Side-chain swaps in a minibinder against RbcX

Target, the cyanobacterial RuBisCO chaperone RbcX: MDIKKVAKDTTKVLTSYLTYQAVIIITNQLTETNPGLAIWLSDFSSQGKIQDGEAYLEELLQENQELAFRVMTVRDHLAEEVAGYLPEMVRQGIQQGNMAHRRQYLERMTQLTTSETNPPD

Starting binder, 64 residues: MLDELFELAQTILKEMKNSPGSDEAMKQALIEQAKEIRDWYKKHAPGSPYLKKIEKELKEVLNQ

In silico complex, binder last:
Amino acid sequence: MDIKKVAKDTTKVLTSYLTYQAVIIITNQLTETNPGLAIWLSDFSSQGKIQDGEAYLEELLQENQELAFRVMTVRDHLAEEVAGYLPEMVRQGIQQGNMAHRRQYLERMTQLTTSETNPPD
Amino acid sequence: MLDELFELAQTILKEMKNSPGSDEAMKQALIEQAKEIRDWYKKHAPGSPYLKKIEKELKEVLNQ
Repeated sequence: MDIKKVAKDTTKVLTSYLTYQAVIIITNQLTETNPGLAIWLSDFSSQGKIQDGEAYLEELLQENQELAFRVMTVRDHLAEEVAGYLPEMVRQGIQQGNMAHRRQYLERMTQLTTSETNPPD
Repeated sequence: MLDELFELAQTILKEMKNSPGSDEAMKQALIEQAKEIRDWYKKHAPGSPYLKKIEKELKEVLNQ
């Protein structure tokens, strides 16, 4: 078994774990301020989607961009708070994953804006 | 790479000790991955002191 594959698989699991922890934090906050959204997010997350944190974020971005960005911000914060023992591969993976999600979203919005005729409001 | 793989295992095991209330499926994924790292050391670097450390900590996590 290739050591690089084991390290890559482990990094994926840890990234998904930090994404899950971010979702739990946000869900708990929403229970206080917006219980309906907390229930929605809990249901959205319980469908086995969180097993792959990157695929989860891709899907969440399509459903609720504000929550998706909030998850990315919180998981980045979690990675920084545990930086003393979090391997550099995982920290870089979080930063690169967040950047890729933000880039893909901006590209989608730019293409949407470019391909639409702006109607007069 | 041996040091980096060990750091990954240590991160998993420390998180399991510090946050035992995680979702059961996620806990199982972390445990399974720690076992994959342990088995890698057993097969490819059985004389490494990292193997003993991983085995001890994995046992502690499984017993909590």

The site ran along the target's N-terminal helix, from Ile3 to Gln21, flanked by Tyr85 and Pro87 and by Ile50. The binder met it with two helices, the first presenting Leu5, Leu8, Thr11, Ile12 and Glu15, and the second Met26, Leu30, Gln33, Ile37 and Trp40.

Nothing was measured in a lab; every structure and effect was a computed prediction. Each mutant was made from and compared with the current lead, initially the starting binder.

1. L8Y and Q33G were made together. Binder Leu8 had rested against target Ala7, Thr10 and Pro87, while Gln33 had touched target Asp9 and Val13 and hydrogen-bonded to Thr10. The pair was predicted to leave the binder holding RbcX far less tightly, and was dropped. No reliable binding arrangement emerged. Tyrosine may have crowded the site, and glycine removed a hydrogen-bonding side chain and may have loosened the helix, but their effects could not be separated.

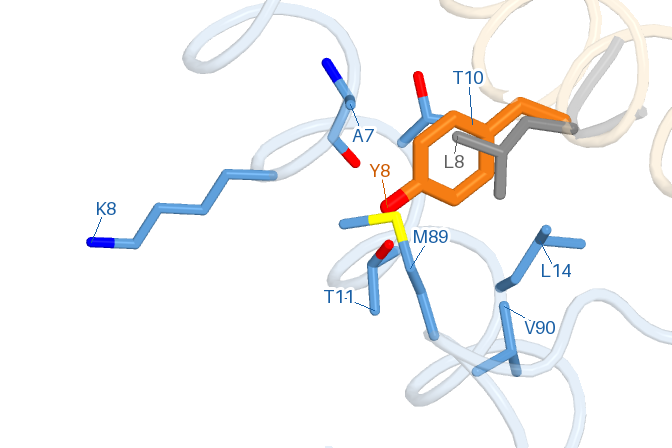
L8Y overlaid on the earlier design's pose, with the old side chain gray, the new one orange and target residues, including Ala7, Thr10 and Leu14, blue. In every panel, a dashed line is a polar contact in that particular model; the discussion ignores those that don't recur across predictions.

2. T11Y replaced a threonine that touched target Leu14 and Pro87 and hydrogen-bonded to the backbone of Tyr85. The mutant gained predicted affinity and became the current lead. Its ring lay against target Leu14, Tyr85, Leu86 and Pro87. The backbone hydrogen bond disappeared, as did the bond from binder Glu15 to target Tyr85, so covering this largely nonpolar patch was apparently worth more than those polar links.

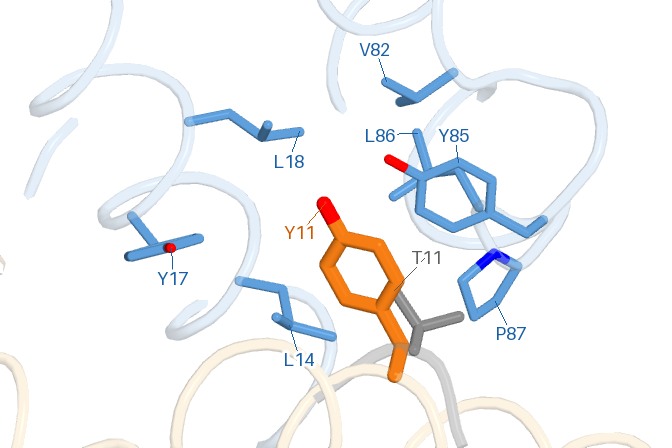
T11Y with target Leu14, Tyr85, Leu86 and Pro87.

3. L8I changed only the shape of the side chain beside target Ala7, Thr10 and Pro87. The computed verdict was a large loss in affinity, and leucine stayed. Isoleucine kept target Thr10 and Pro87 but lost Ala7, as did binder Leu5, and binder Glu36 came near the like-charged target Asp9. Branching next to the backbone probably fitted poorly and shifted the neighboring contacts.

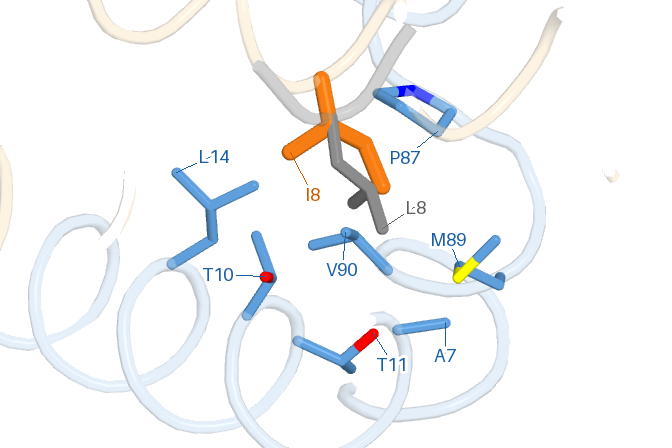
L8I with target Ala7, Thr10 and Pro87.

4. Y11S put serine in place of the ring that covered target Leu14 and Tyr85 through Pro87. The swap was expected to leave binding much weaker, so tyrosine remained. Serine touched target Pro87 and restored the hydrogen bond to the Tyr85 backbone, but did not reach Leu14. This again suggested that nonpolar coverage mattered more here than that bond.

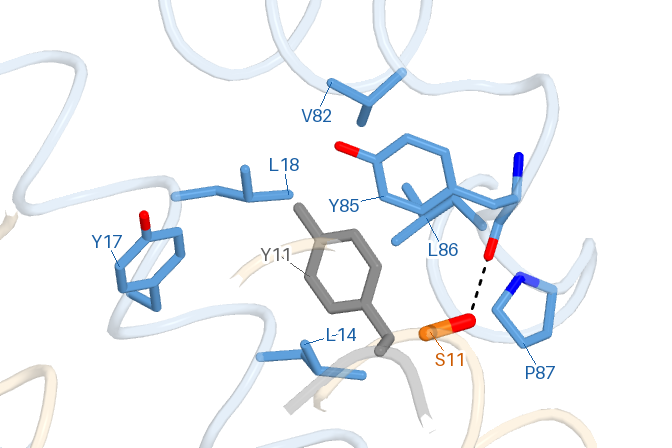
Y11S with target Leu14, Tyr85 and Pro87.

5. E7A shortened a first-helix glutamate that leaned on target Pro87. The mutant roughly kept its predicted affinity and was not adopted. Alanine still reached the proline, so the charged end of the glutamate seemed to contribute little.

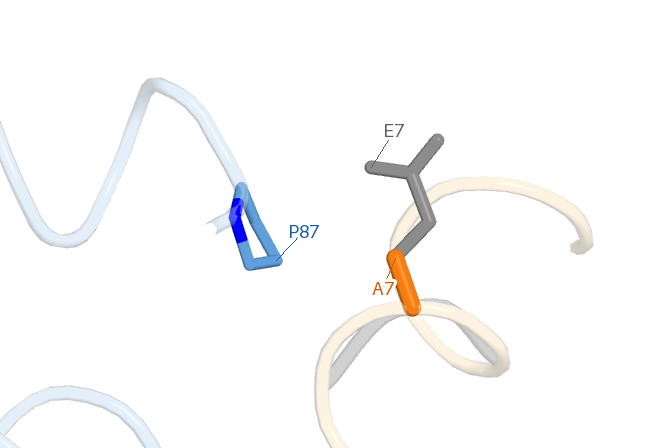
E7A with target Pro87.

6. E4R and L8R introduced arginines where binder Glu4 had grazed target Met89 and Leu8 had sat among target Ala7, Thr10 and Pro87. The prediction read as a steep loss in affinity, and neither was kept. The complex had no dependable geometry. Burying a charge at position 8 was a plausible cause, although the charge reversal at position 4 could have contributed.

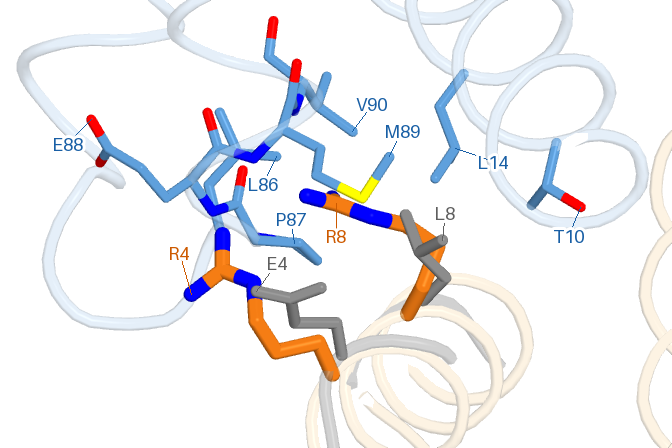
E4R and L8R overlaid on the earlier design's pose, with target Thr10, Pro87, Glu88 and Met89.

7. G21S altered the loop between the binder's first two helices, where glycine had only brushed target Tyr20. As modelled, it left the binder holding about as tightly, and the current lead stood. Serine made no consistent contact with the target, which fitted a position at the margin of the site.

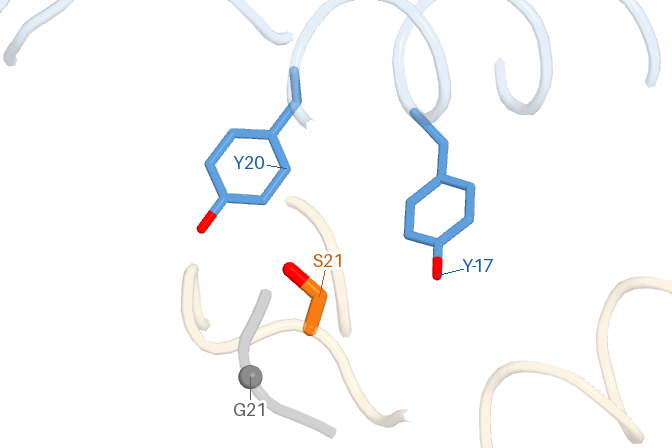
G21S with target Tyr17 and Tyr20.

8. E15W replaced a glutamate that lay against target Tyr17 and hydrogen-bonded to it. The mutant lost a great deal of predicted affinity and was set aside. Tryptophan preserved both interactions and added target Leu18, Gln21, Leu78 and Val82, while the backbone of binder Asp23 lost its hydrogen bond to target Tyr20. The bulky ring may have disturbed the nearby loop, but the contacts did not explain so large a drop.

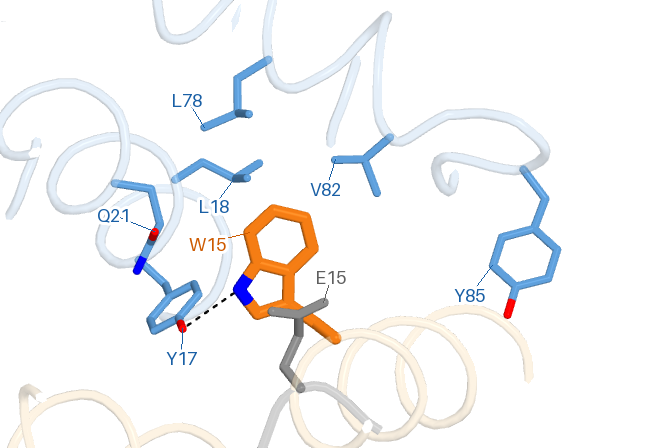
E15W with target Tyr17, Leu18, Gln21, Leu78 and Val82.

9. Q33L exchanged the second-helix glutamine that spanned target Asp9, Thr10 and Val13 and hydrogen-bonded to Thr10. The computed result was a large fall in affinity, so glutamine was retained. The binder could not be placed with confidence. Leucine has similar bulk but no polar group, so it probably left the hydroxyl of target Thr10 covered and without a partner.

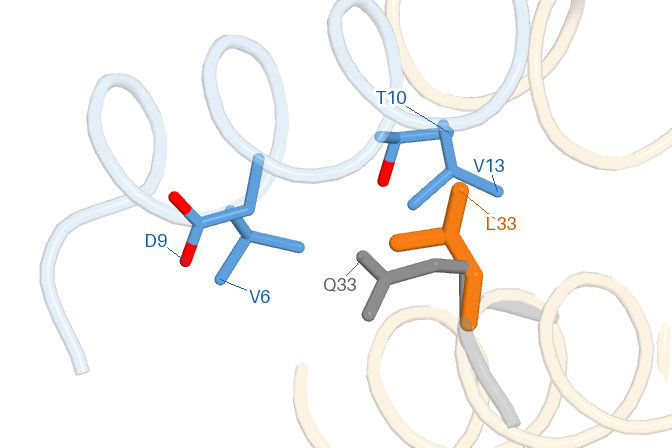
Q33L overlaid on the earlier design's pose, with target Asp9, Thr10 and Val13.

10. I37L and W40M came together, farther along the same helix. Binder Ile37 had touched target Thr10, and Trp40 had rested on target Ile3 while hydrogen-bonding to the backbone of target Met1. The pair was predicted to weaken binding greatly and was discarded. No well-defined complex resulted. Methionine could not donate tryptophan's hydrogen bond, and leucine changed the shape at position 37; either might have been responsible.

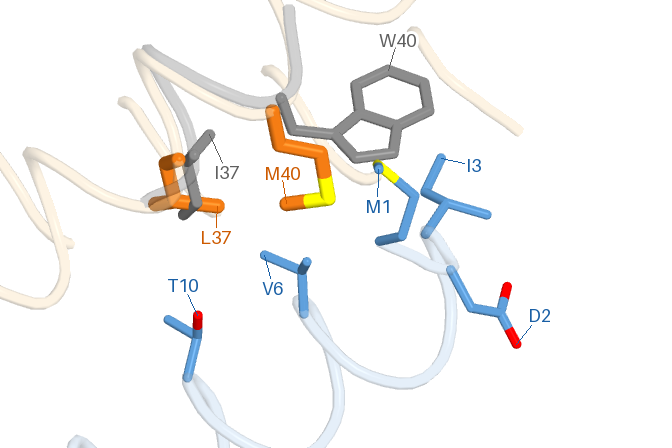
I37L and W40M overlaid on the earlier design's pose, with target Met1, Ile3 and Thr10.

11. A29F enlarged a second-helix alanine that scarcely reached target Val13 and Gln51. The mutant gained modelled affinity and took over as the current lead. Phenylalanine settled against both residues, probably filling space that a methyl group had left open. That seemed to outweigh binder Met26 losing touch with target Ser16 and Ile50.

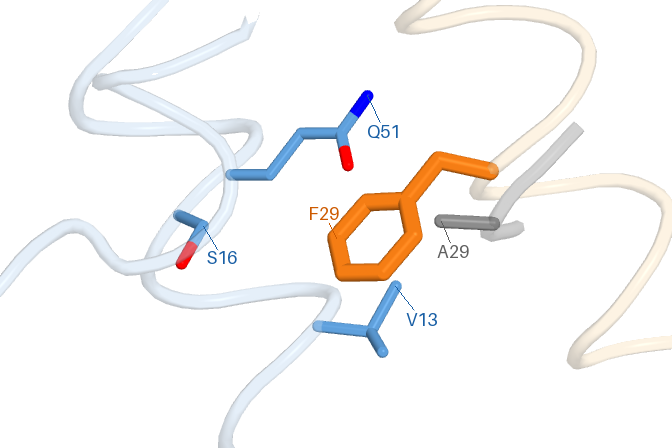
A29F with target Val13, Ser16 and Gln51.

12. L5N placed an amide where leucine had nestled against target Ile3, Val6 and Ala7. The prediction pointed to a major loss in affinity, and the swap was dropped. The binder's position became uncertain. Asparagine is close to leucine in size, but these nonpolar side chains presumably offered nothing to replace its hydrogen bonds with water.

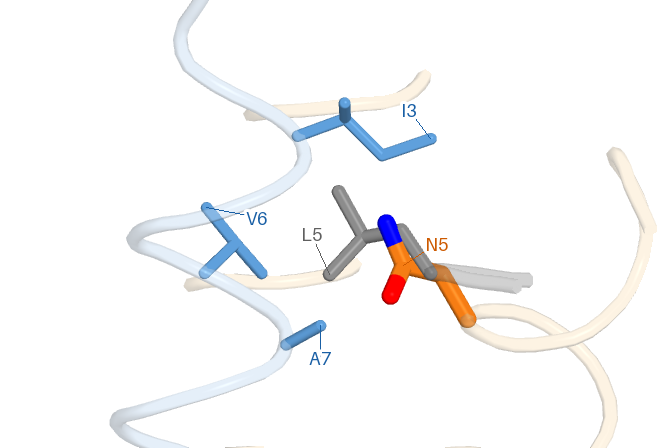
L5N with target Ile3, Val6 and Ala7.

13. I12S changed the first-helix isoleucine that bore on target Leu14. It was expected to leave the binder attached far more weakly, and isoleucine stayed. Serine only skimmed target Thr10 and Leu14, and binder Leu5 lost target Val6 and Ala7. New contacts from binder Met16 and Ser19 to target Tyr17 suggested that the helix had shifted once this hydrophobic support was gone.

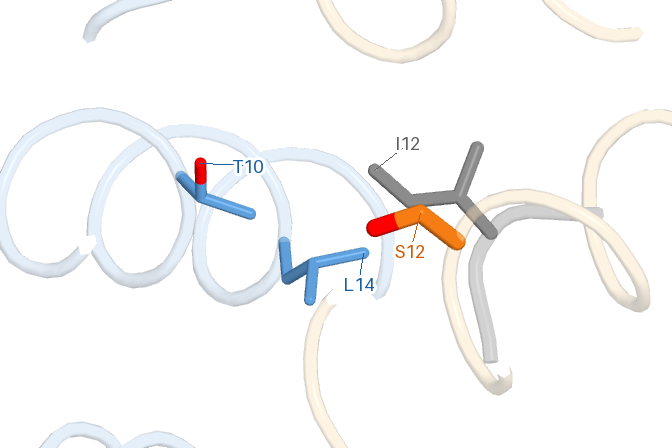
I12S with target Thr10 and Leu14.

14. A25L extended an alanine early in the second helix that made glancing contact with target Gln51. The mutant lost predicted affinity and was not carried forward. Leucine engaged that residue no better, so it added hydrophobic bulk without adding packing. The contacts gave no clear reason for the decline.

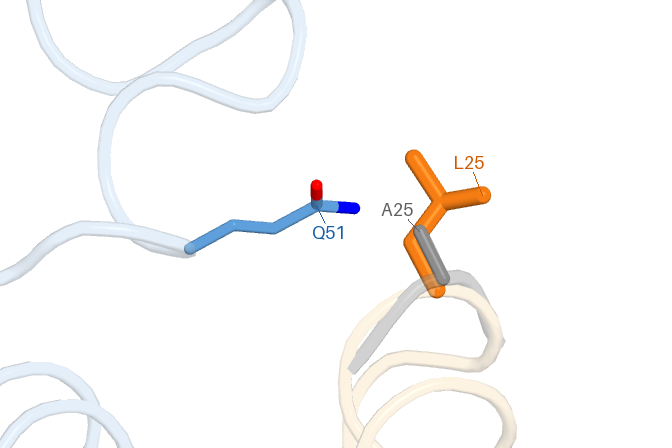
A25L with target Gln51.

15. Y11Q put glutamine where tyrosine had lain across target Leu14 and Tyr85 through Pro87. The computed reading was a large loss in affinity, and the current lead was unchanged. There was no trustworthy pose to inspect. Taken with threonine and serine, the result suggested that a polar side chain, even a longer one, could not stand in for the ring's broad face.

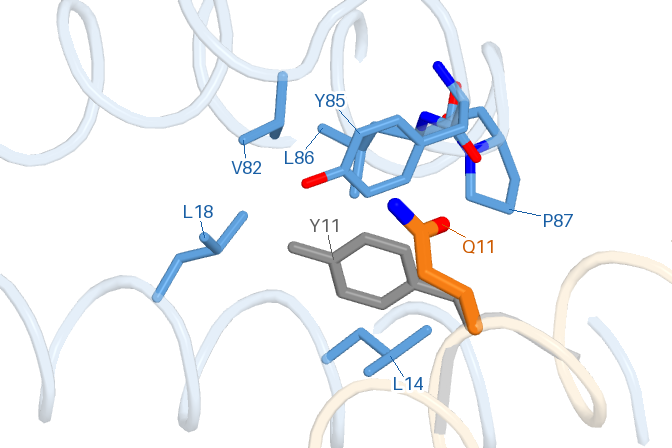
Y11Q overlaid on the earlier design's pose, with target Leu14, Tyr85, Leu86 and Pro87.

16. L2Q and L8M were paired. Binder Leu2 had hardly met target Ile3, whereas Leu8 had contacted target Ala7, Thr10 and Pro87. Together they were predicted to tighten binding, and the mutant became the current lead. Binder Gln2 now rested on target Ile3, Met8 kept leucine's partners and added target Leu14 and Val90, and Glu4 closed on target Pro87 and Met89. Methionine's flexible, unbranched chain plausibly reached farther into the nonpolar pocket, though neither swap was tested alone.

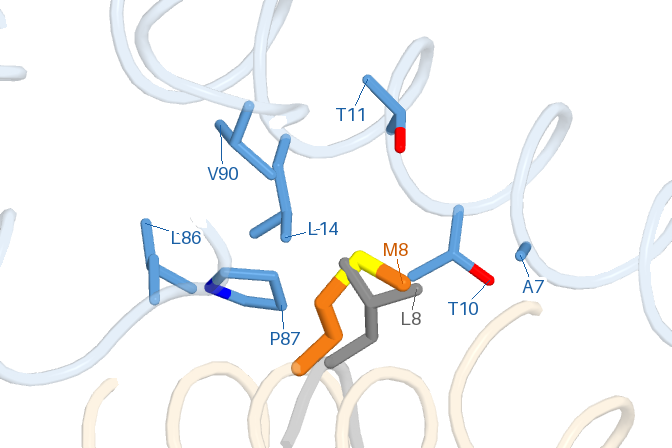
L8M with target Ala7, Thr10, Leu14, Pro87 and Val90.

17. F29E and I37T replaced the ring against target Val13 and Gln51 and the isoleucine against target Thr10. The modelled outcome was a sharp loss in affinity, and both were rejected. No convincing placement was found. Each swap traded hydrophobic surface for a polar group, a likely cost that could not be divided between them.

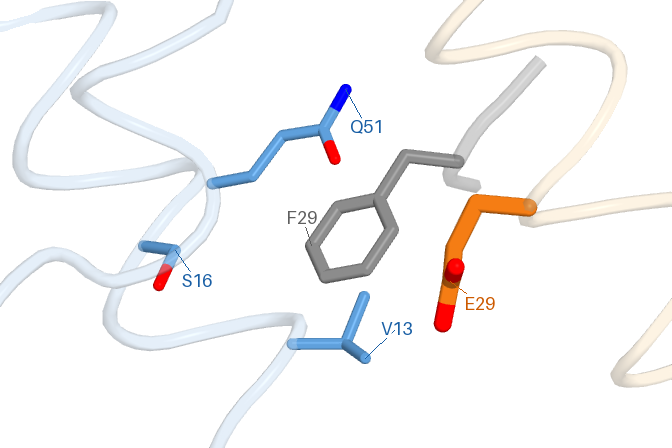
F29E overlaid on the earlier design's pose, with target Val13, Ser16 and Gln51.

The best design was mutant 16, which carried L2Q, L8M, T11Y and A29F and was predicted to bind far more tightly than the starting binder.

Final sequence: MQDELFEMAQYILKEMKNSPGSDEAMKQFLIEQAKEIRDWYKKHAPGSPYLKKIEKELKEVLNQ

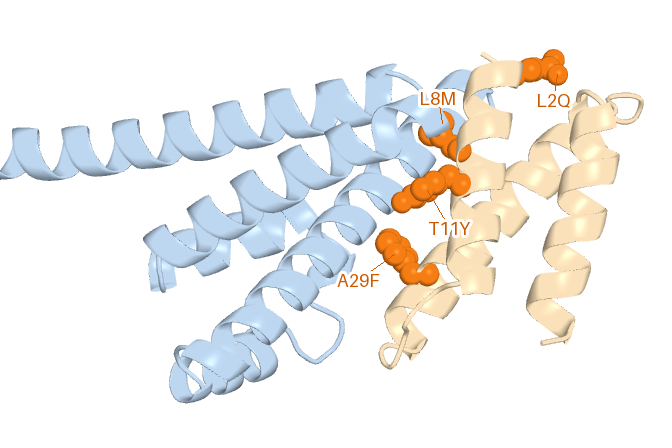
The whole final complex, with the target pale blue, the binder pale orange and the side chains that differ from the start as orange spheres.

Overall, the predictions favored a closely fitted hydrophobic face on the binder's first helix. That meant leucine at position 5 against target Ile3, Val6 and Ala7, isoleucine at 12 against target Leu14, and tyrosine at 11, which in the final complex met target Leu14, Tyr17, Val82 and Leu86. Position 8 suited leucine or, alongside Gln2, methionine. On the second helix they favored phenylalanine at 29 over target Val13 and Gln51, and a glutamine at 33 hydrogen-bonded to target Thr10. Binder Ile37 and Trp40 looked worth preserving, though they were changed only in paired swaps, as did Glu15 with its hydrogen bond to target Tyr17.

The predictions disfavored small polar or amide side chains on that hydrophobic face at 5, 11 and 12, isoleucine at 8, leucine at 25 or 33, and tryptophan at 15. Paired swaps also cast doubt on a ring or positive charge at 8 and a negative charge at 29. Positions 7 and 21 tolerated the small residues tried, with no predicted benefit.